# Mutating a minibinder against a Pleurotus DUF6699 protein

The target was a DUF6699 domain-containing protein from Pleurotus.

Target sequence: MSHIVLNPLLQYSQHDLPGGNRCRIKWDLRQPPCSSAQLIESDQTLSDTELAQHATHPPLNTLQIICGVLPFEWPIIAQNPTGVTIADVLQAIHQTVMVQIKQNEYDALSLKQRNRIAQIFDTRWRASLEPRTIWSFGVLRVDCLLNHTIFAGLTMTIEGTDACIVSLRRVN

Starting binder: MTKTLRFNILEEQPLFPIEGGDEGNIQFFARGVDSNEIVNLLISALNEEGEKDYQRLVNMNKKESFVIESVEIKDGILTVTVEE

Predicted starting complex, target first:
Amino acid sequence: MSHIVLNPLLQYSQHDLPGGNRCRIKWDLRQPPCSSAQLIESDQTLSDTELAQHATHPPLNTLQIICGVLPFEWPIIAQNPTGVTIADVLQAIHQTVMVQIKQNEYDALSLKQRNRIAQIFDTRWRASLEPRTIWSFGVLRVDCLLNHTIFAGLTMTIEGTDACIVSLRRVN
Amino acid sequence: MTKTLRFNILEEQPLFPIEGGDEGNIQFFARGVDSNEIVNLLISALNEEGEKDYQRLVNMNKKESFVIESVEIKDGILTVTVEE
């Protein structure tokens, strides 16, 4: 059977890496990836060459990323006709989660979950450099992840098709 | 409304041990008890200071997901109660 292998930079490691990390890329989903995603080995942002590497071998033109802790089915799909790159993957995740949650979605959550998300949102806008602006954008999908916004790598599905699972870690 | 979904587990692959606030993921290759279909499933949980907060059951073959109310794995059977 054809076998899709993730780029080693994106791969979730079953074993601890330096600093207790699980992926060679460390990145907070709430930050733009090209300016904030770092390699754990160097503590430097990814280079243009690294960002341009293909996300998989063989290259795929479409890669679905599944985040099972999000409360709703919000598709995360990286697409590139010349092969999905690391940049494409990180940007697809970021762009998907940095969207305002719809009122009907928010209302469908339990009271407990809404209270948790509201506290995350409150902390985020009060701590921002532009609190009024951030407050006016409202609750984002990423607030539903509570404190689990650290990218911890990808794992291909058991069938090894064109889908992978993103893993997250808690912010310190 | 809730419903219960039951699966015979054919293969399970815990992606990560759940510890200290890390997200927990478990993939299953499974056969539906009632449907007899083979499916690839994902169960994910937030791990908040030792408490597992199960989020969604994802059927990766049918591209559908459900909000989890409860999960039980016993004697090779995955039983998931979900909200409709």

All structures and binding changes here were predicted, not measured.

## Leucine 15 to glutamate, asparagine 40 to isoleucine

We begin in a binder loop, where Leu15 lay against the target's Thr155 and Ile165. On a binder strand, Asn40 only grazed the target. This variant was expected to be a much weaker binder, so the starting design remained the baseline. No reliable complex emerged, perhaps because a charge suited that largely nonpolar patch poorly.

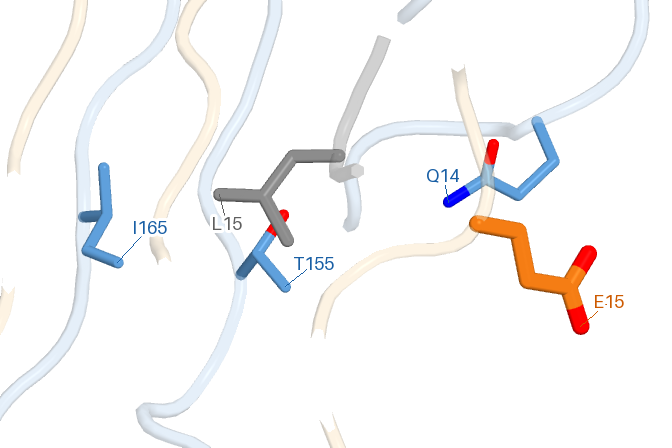
Leucine 15 to glutamate, overlaid on the baseline pose near target Thr155 and Ile165, with the old side chain gray, the new orange and target residues blue. These views use one predicted model apiece and draw its polar contacts as dashes; only those that persist from model to model count as bonds in the text.

## Glutamate 23 to histidine, glutamate 48 to lysine

The binder's Glu23 touched target Val69 and Leu168, while Glu48 hydrogen-bonded to target His148 and paired with Arg170. The mutations were predicted to weaken binding sharply. The pose became uncertain; lysine facing arginine might have replaced attraction with repulsion.

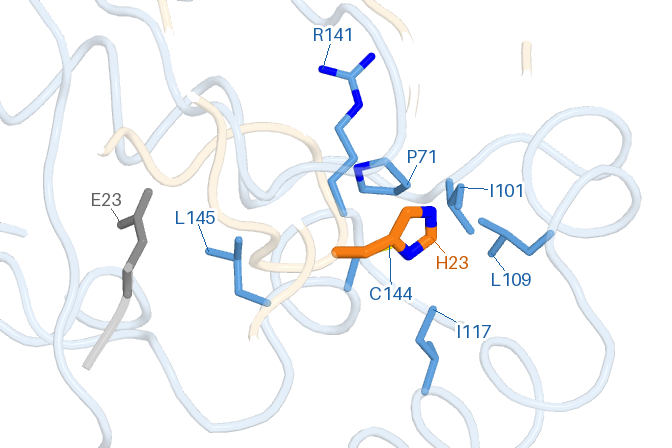
Glutamate 23 to histidine, overlaid on the baseline pose, with target Pro71, Cys144 and Leu145.

## Phenylalanine 28 to leucine, serine 44 to isoleucine

Both binder residues sat on strands, Phe28 hardly reaching target Ile158 and Ser44 resting against target Gly68 and Val69. The pair was computed to be strongly unfavorable. The model found no convincing placement, possibly because isoleucine needed more room than serine.

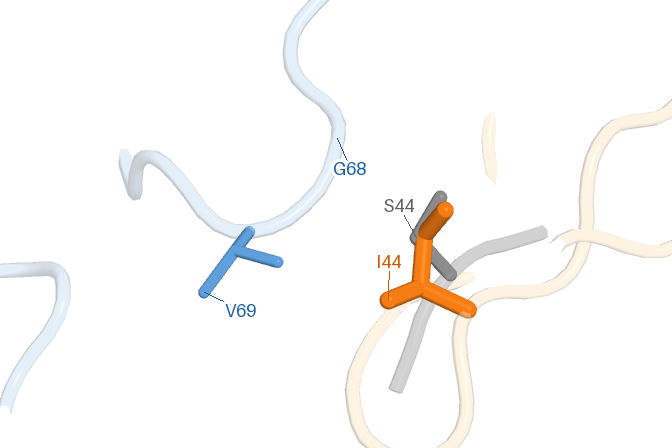
Serine 44 to isoleucine beside target Gly68 and Val69.

## Glutamate 23 to isoleucine, methionine 60 to isoleucine

Back in the loops, the binder's Glu23 hydrogen-bonded to the backbone of target Leu168, and Met60 touched target Ile66 and Thr157. This variant was more likely to bind, by the model, and became the baseline. Ile23 gave up that bond but nestled among target Val69, His148 and Leu168, while Ile60 kept methionine's partners. Removing a charge from greasy surroundings plausibly helped, though neither mutation was tried alone.

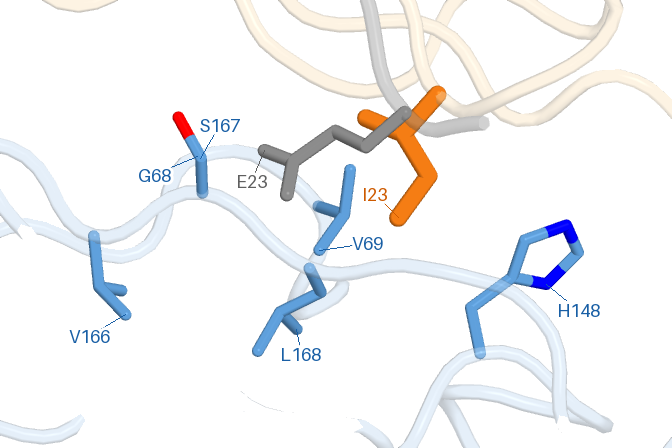
Glutamate 23 to isoleucine among target Val69, His148 and Leu168.

## Glutamine 27 to tryptophan, aspartate 53 to serine

From its strand, the binder's Gln27 hydrogen-bonded to the backbone of target Met156 and Ile158. Asp53 formed a salt bridge with target Arg116. The model predicted these mutations would greatly weaken binding. Trp27 merely leaned on target Ile158, and Ser53 held no lasting contact. Two polar anchors had gone, and either could have mattered.

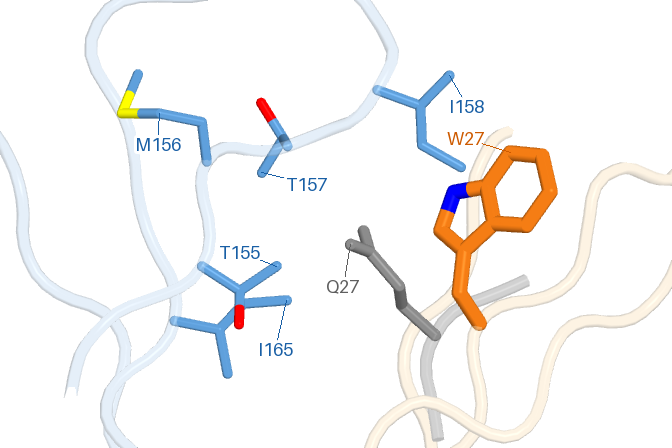
Glutamine 27 to tryptophan near target Met156, Thr157 and Ile158.

## Phenylalanine 16 to arginine, asparagine 40 to tryptophan

The binder's Phe16 touched target Tyr12, Arg22, Ala152, Ser167 and Arg169; Asn40 now hydrogen-bonded to the backbone of target Ile158. A far weaker binder was expected. With no dependable pose, we can only suspect repulsion among the arginines or crowding by tryptophan.

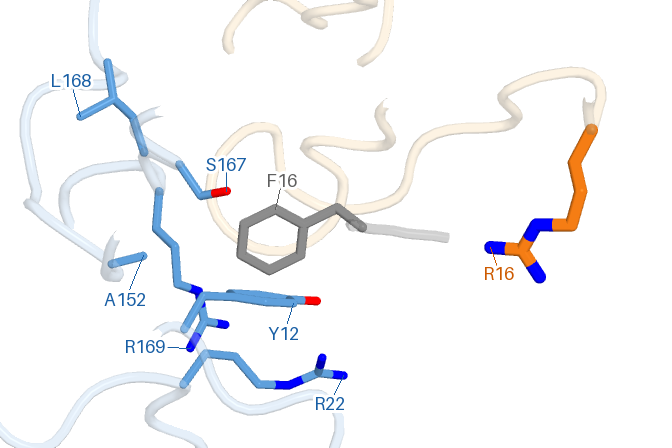
Phenylalanine 16 to arginine, overlaid on the baseline pose near target Tyr12, Arg22 and Arg169.

## Leucine 15 to asparagine, asparagine 25 to arginine

The binder's Leu15 still covered target Thr155 and Ile165, and its strand residue Asn25 bonded to the backbone of target Val166. This variant was much less likely to bind, by the model. Arg25 kept that bond and added contacts with target Ile165 and Ser167, but Asn15 abandoned leucine's patch. The lost nonpolar packing probably outweighed the gains.

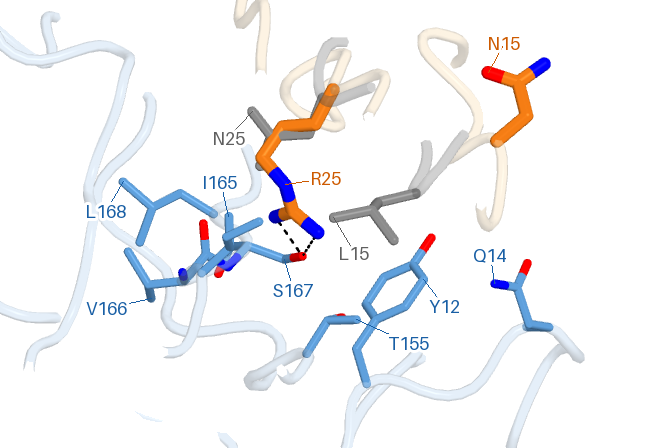
Leucine 15 to asparagine and asparagine 25 to arginine, with target Thr155, Ile165 and Val166.

## Phenylalanine 28 to tyrosine, glutamate 48 to valine

Here the binder's Phe28 skimmed target Ile158, and Glu48 lay against target Arg116. Together the mutations were computed to be highly unfavorable. No trustworthy complex formed. Glu48's charge may have been useful beside the target's arginines, though Phe28 could also have supported the binder's own fold.

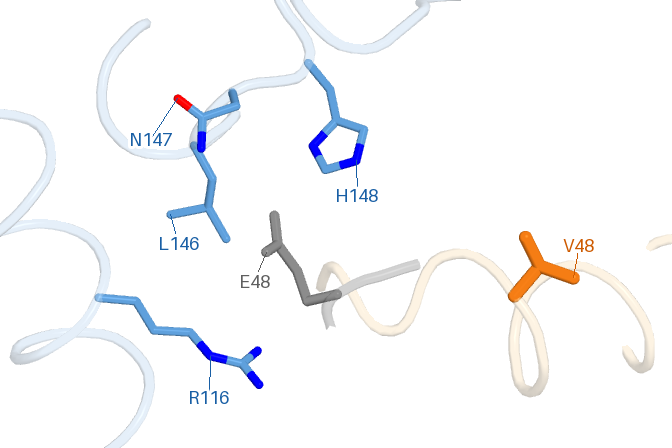
Glutamate 48 to valine, overlaid on the baseline pose near target Arg116 and His148.

## Phenylalanine 16 to glycine, phenylalanine 29 to tryptophan

The binder's Phe16 spread from target Tyr12 to Arg169, while Phe29, on a strand, met target Ile158 and Glu159. The pair was predicted to strengthen binding and entered the baseline. Gly16 scarcely touched the target, and Trp29 kept the same partners. However, binder Ile23 gained a backbone hydrogen bond with target Leu168, and binder Asp22 settled against target Arg169. Glycine may have let the loop relax, or the larger ring may have packed better.

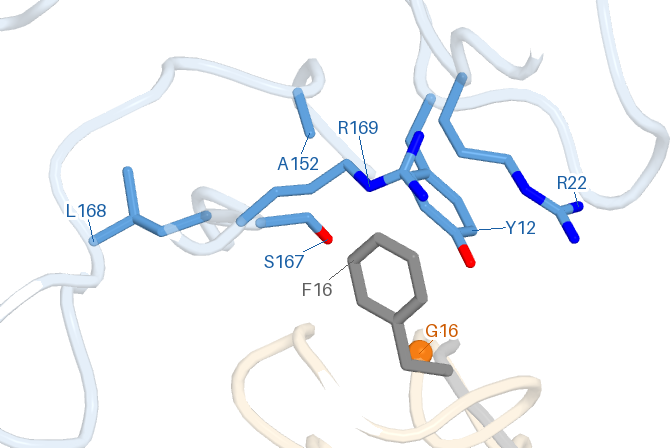
Phenylalanine 16 to glycine near target Tyr12, Arg22 and Arg169.

## Leucine 15 to glutamate, isoleucine 60 to threonine

Both binder residues supplied nonpolar packing, Leu15 on target Thr155 and Ile165, and Ile60 on target Ile66 and Thr157. We got a variant expected to be a far weaker binder. Its placement was unresolved, plausibly because both patches received more polar partners.

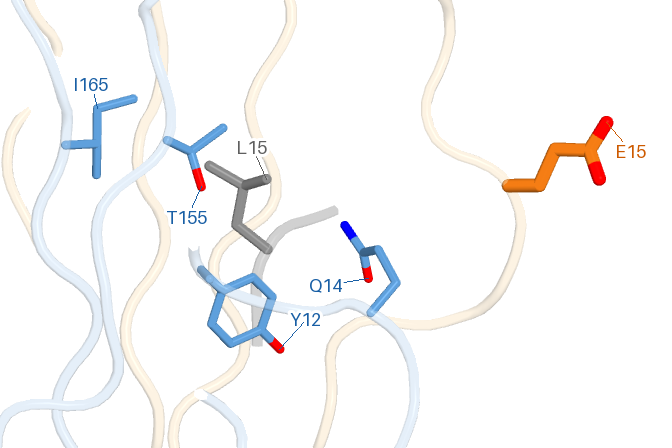
Leucine 15 to glutamate, overlaid on the baseline pose beside target Thr155 and Ile165.

## Glycine 21 to phenylalanine, aspartate 22 to tyrosine

In the binder's loop, Gly21 shared a backbone hydrogen bond with target Arg170, and Asp22 paired with target Arg169. Binding was predicted to weaken severely. No firm pose survived; the two rings added bulk and removed the acid facing that arginine, a likely cost.

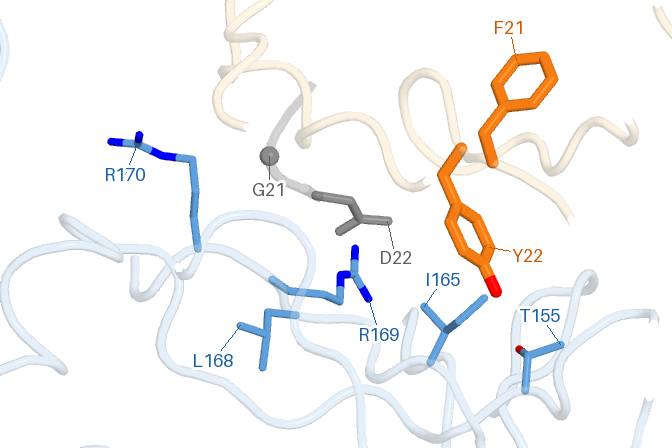
Glycine 21 to phenylalanine and aspartate 22 to tyrosine, overlaid on the baseline pose near target Arg169 and Arg170.

## Leucine 15 to tyrosine, leucine 46 to tyrosine

The binder's Leu15 bridged target Thr155 and Ile165, and its strand residue Leu46 touched target Val69, Leu146 and His148. By the model, this variant was far less likely to bind. Tyr46 kept those partners and bonded to the backbone of target Cys144, but Tyr15 lost target Ile165, and binder Asn25 lost its hydrogen bond. Leucine's shape at position 15 seemed to matter.

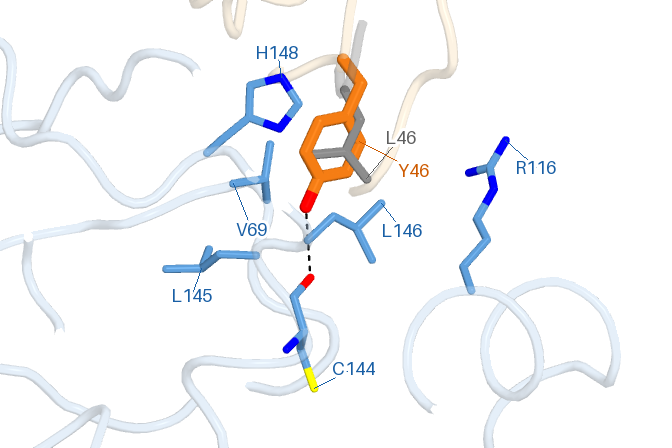
Leucine 46 to tyrosine near target Val69, Cys144, Leu146 and His148.

## Aspartate 53 to isoleucine, asparagine 61 to arginine

The binder's Asp53 paired with target Arg116, and its loop residue Asn61 hydrogen-bonded to target Glu159. The computed effect was very unfavorable. The complex could not be placed reliably. As with serine earlier, losing the salt bridge was a plausible cause.

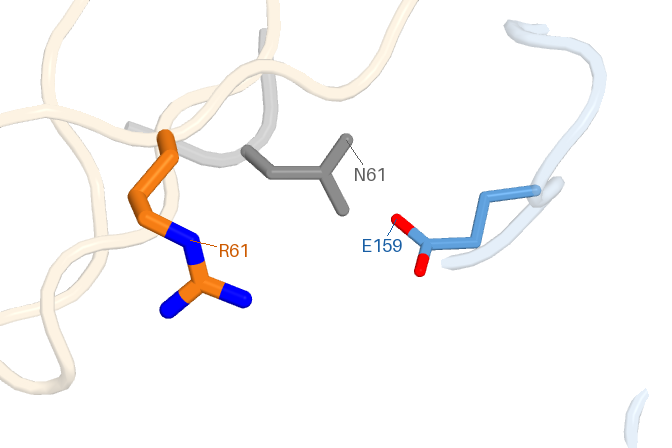
Asparagine 61 to arginine, overlaid on the baseline pose beside target Glu159.

## Proline 14 to histidine, glutamine 27 to isoleucine

The backbone of binder Pro14 bonded to target Gln14, while binder Gln27 gripped the backbone of target Met156 and Ile158. This variant was expected to be a weaker binder. His14 only brushed its partner, Ile27 touched just target Ile165, and binder Trp29 lost its contacts. Glutamine's amide had apparently helped hold this edge down.

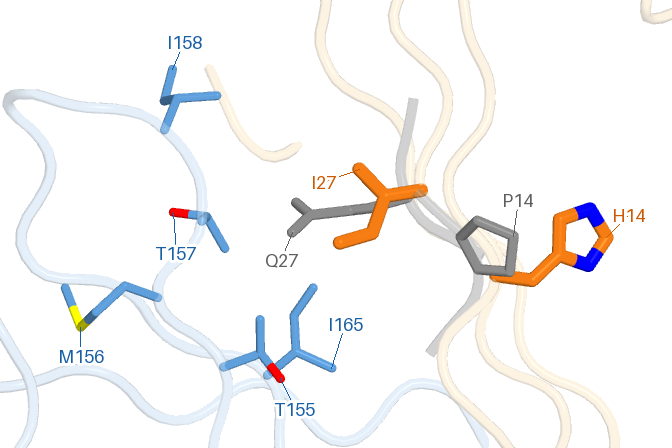
Proline 14 to histidine and glutamine 27 to isoleucine, with target Met156, Ile158 and Ile165.

## Glycine 21 to aspartate, aspartate 22 to methionine

Again, the binder's Gly21 bonded to the backbone of target Arg170, and Asp22 paired with target Arg169. The change was computed to be favorable, giving a new baseline. Asp21 kept the backbone bond and took over the salt bridge, while Met22 lay against target Tyr12 and Arg169. Moving the acid along seemingly made room for extra packing without sacrificing the charge pair.

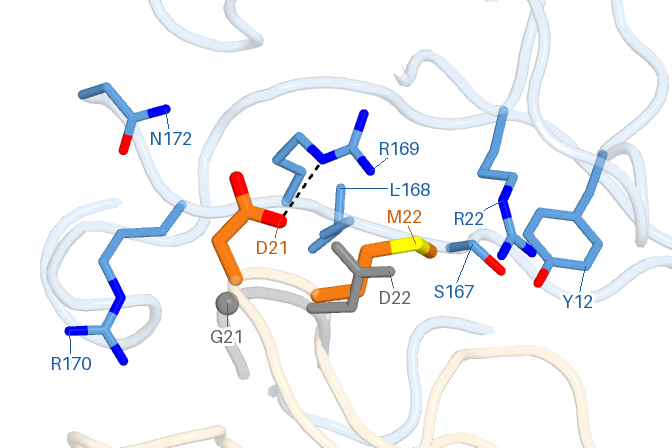
Glycine 21 to aspartate and aspartate 22 to methionine, with target Tyr12, Arg169 and Arg170.

## Glycine 16 to tyrosine, glutamate 64 to tyrosine

The backbone of binder Gly16 now bonded to target Tyr12, and Glu64, on a strand, barely reached target Glu73. The mutations were predicted to weaken binding greatly, leaving the baseline unchanged. No credible pose emerged. The remodelled loop might no longer have accommodated a ring, but the contacts did not settle this.

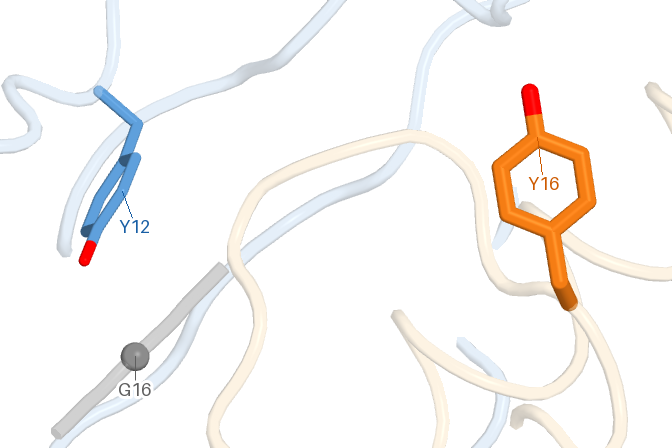
Glycine 16 to tyrosine, overlaid on the baseline pose beside target Tyr12.

## What the predictions favored

The best design carried Gly16, Asp21, Met22, Ile23, Trp29 and Ile60. It had a confidently modelled interface and was expected to be a much stronger binder than the start.

Final binder: MTKTLRFNILEEQPLGPIEGDMIGNIQFWARGVDSNEIVNLLISALNEEGEKDYQRLVNINKKESFVIESVEIKDGILTVTVEE

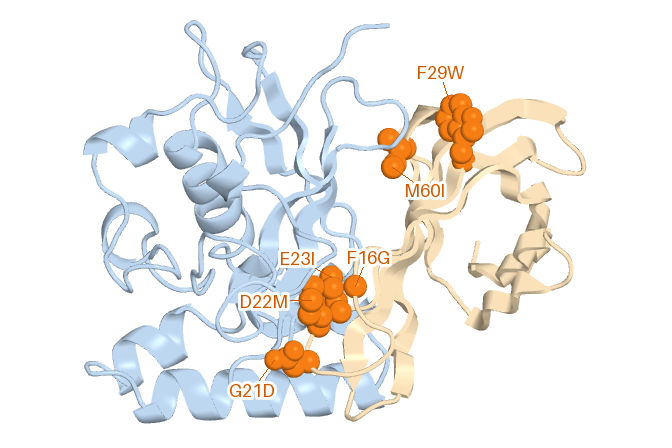
The final complex, with the target pale blue, the binder pale orange and mutated side chains as orange spheres.

Because mutations came in pairs, each position's preference remains an inference. The predictions favored aliphatic binder side chains on the target's nonpolar patches: Leu15 on Thr155 and Ile165, Ile23 and Leu46 around Val69, and Ile60 on Ile66. They favored binder amides, Asn25, Gln27 and Asn40, against the target's backbone, with binder Trp29 over target Ile158. Acids suited the target's arginines, with binder Asp21 facing Arg169 and Asp53 facing Arg116, and flexible Met22 added packing on target Tyr12.

The predictions argued against polar or aromatic replacements for binder Leu15, removing Gln27's amide, losing the acids at binder positions 48 and 53, and adding bulk at Ser44, Gly16 or position 21 beyond its aspartate.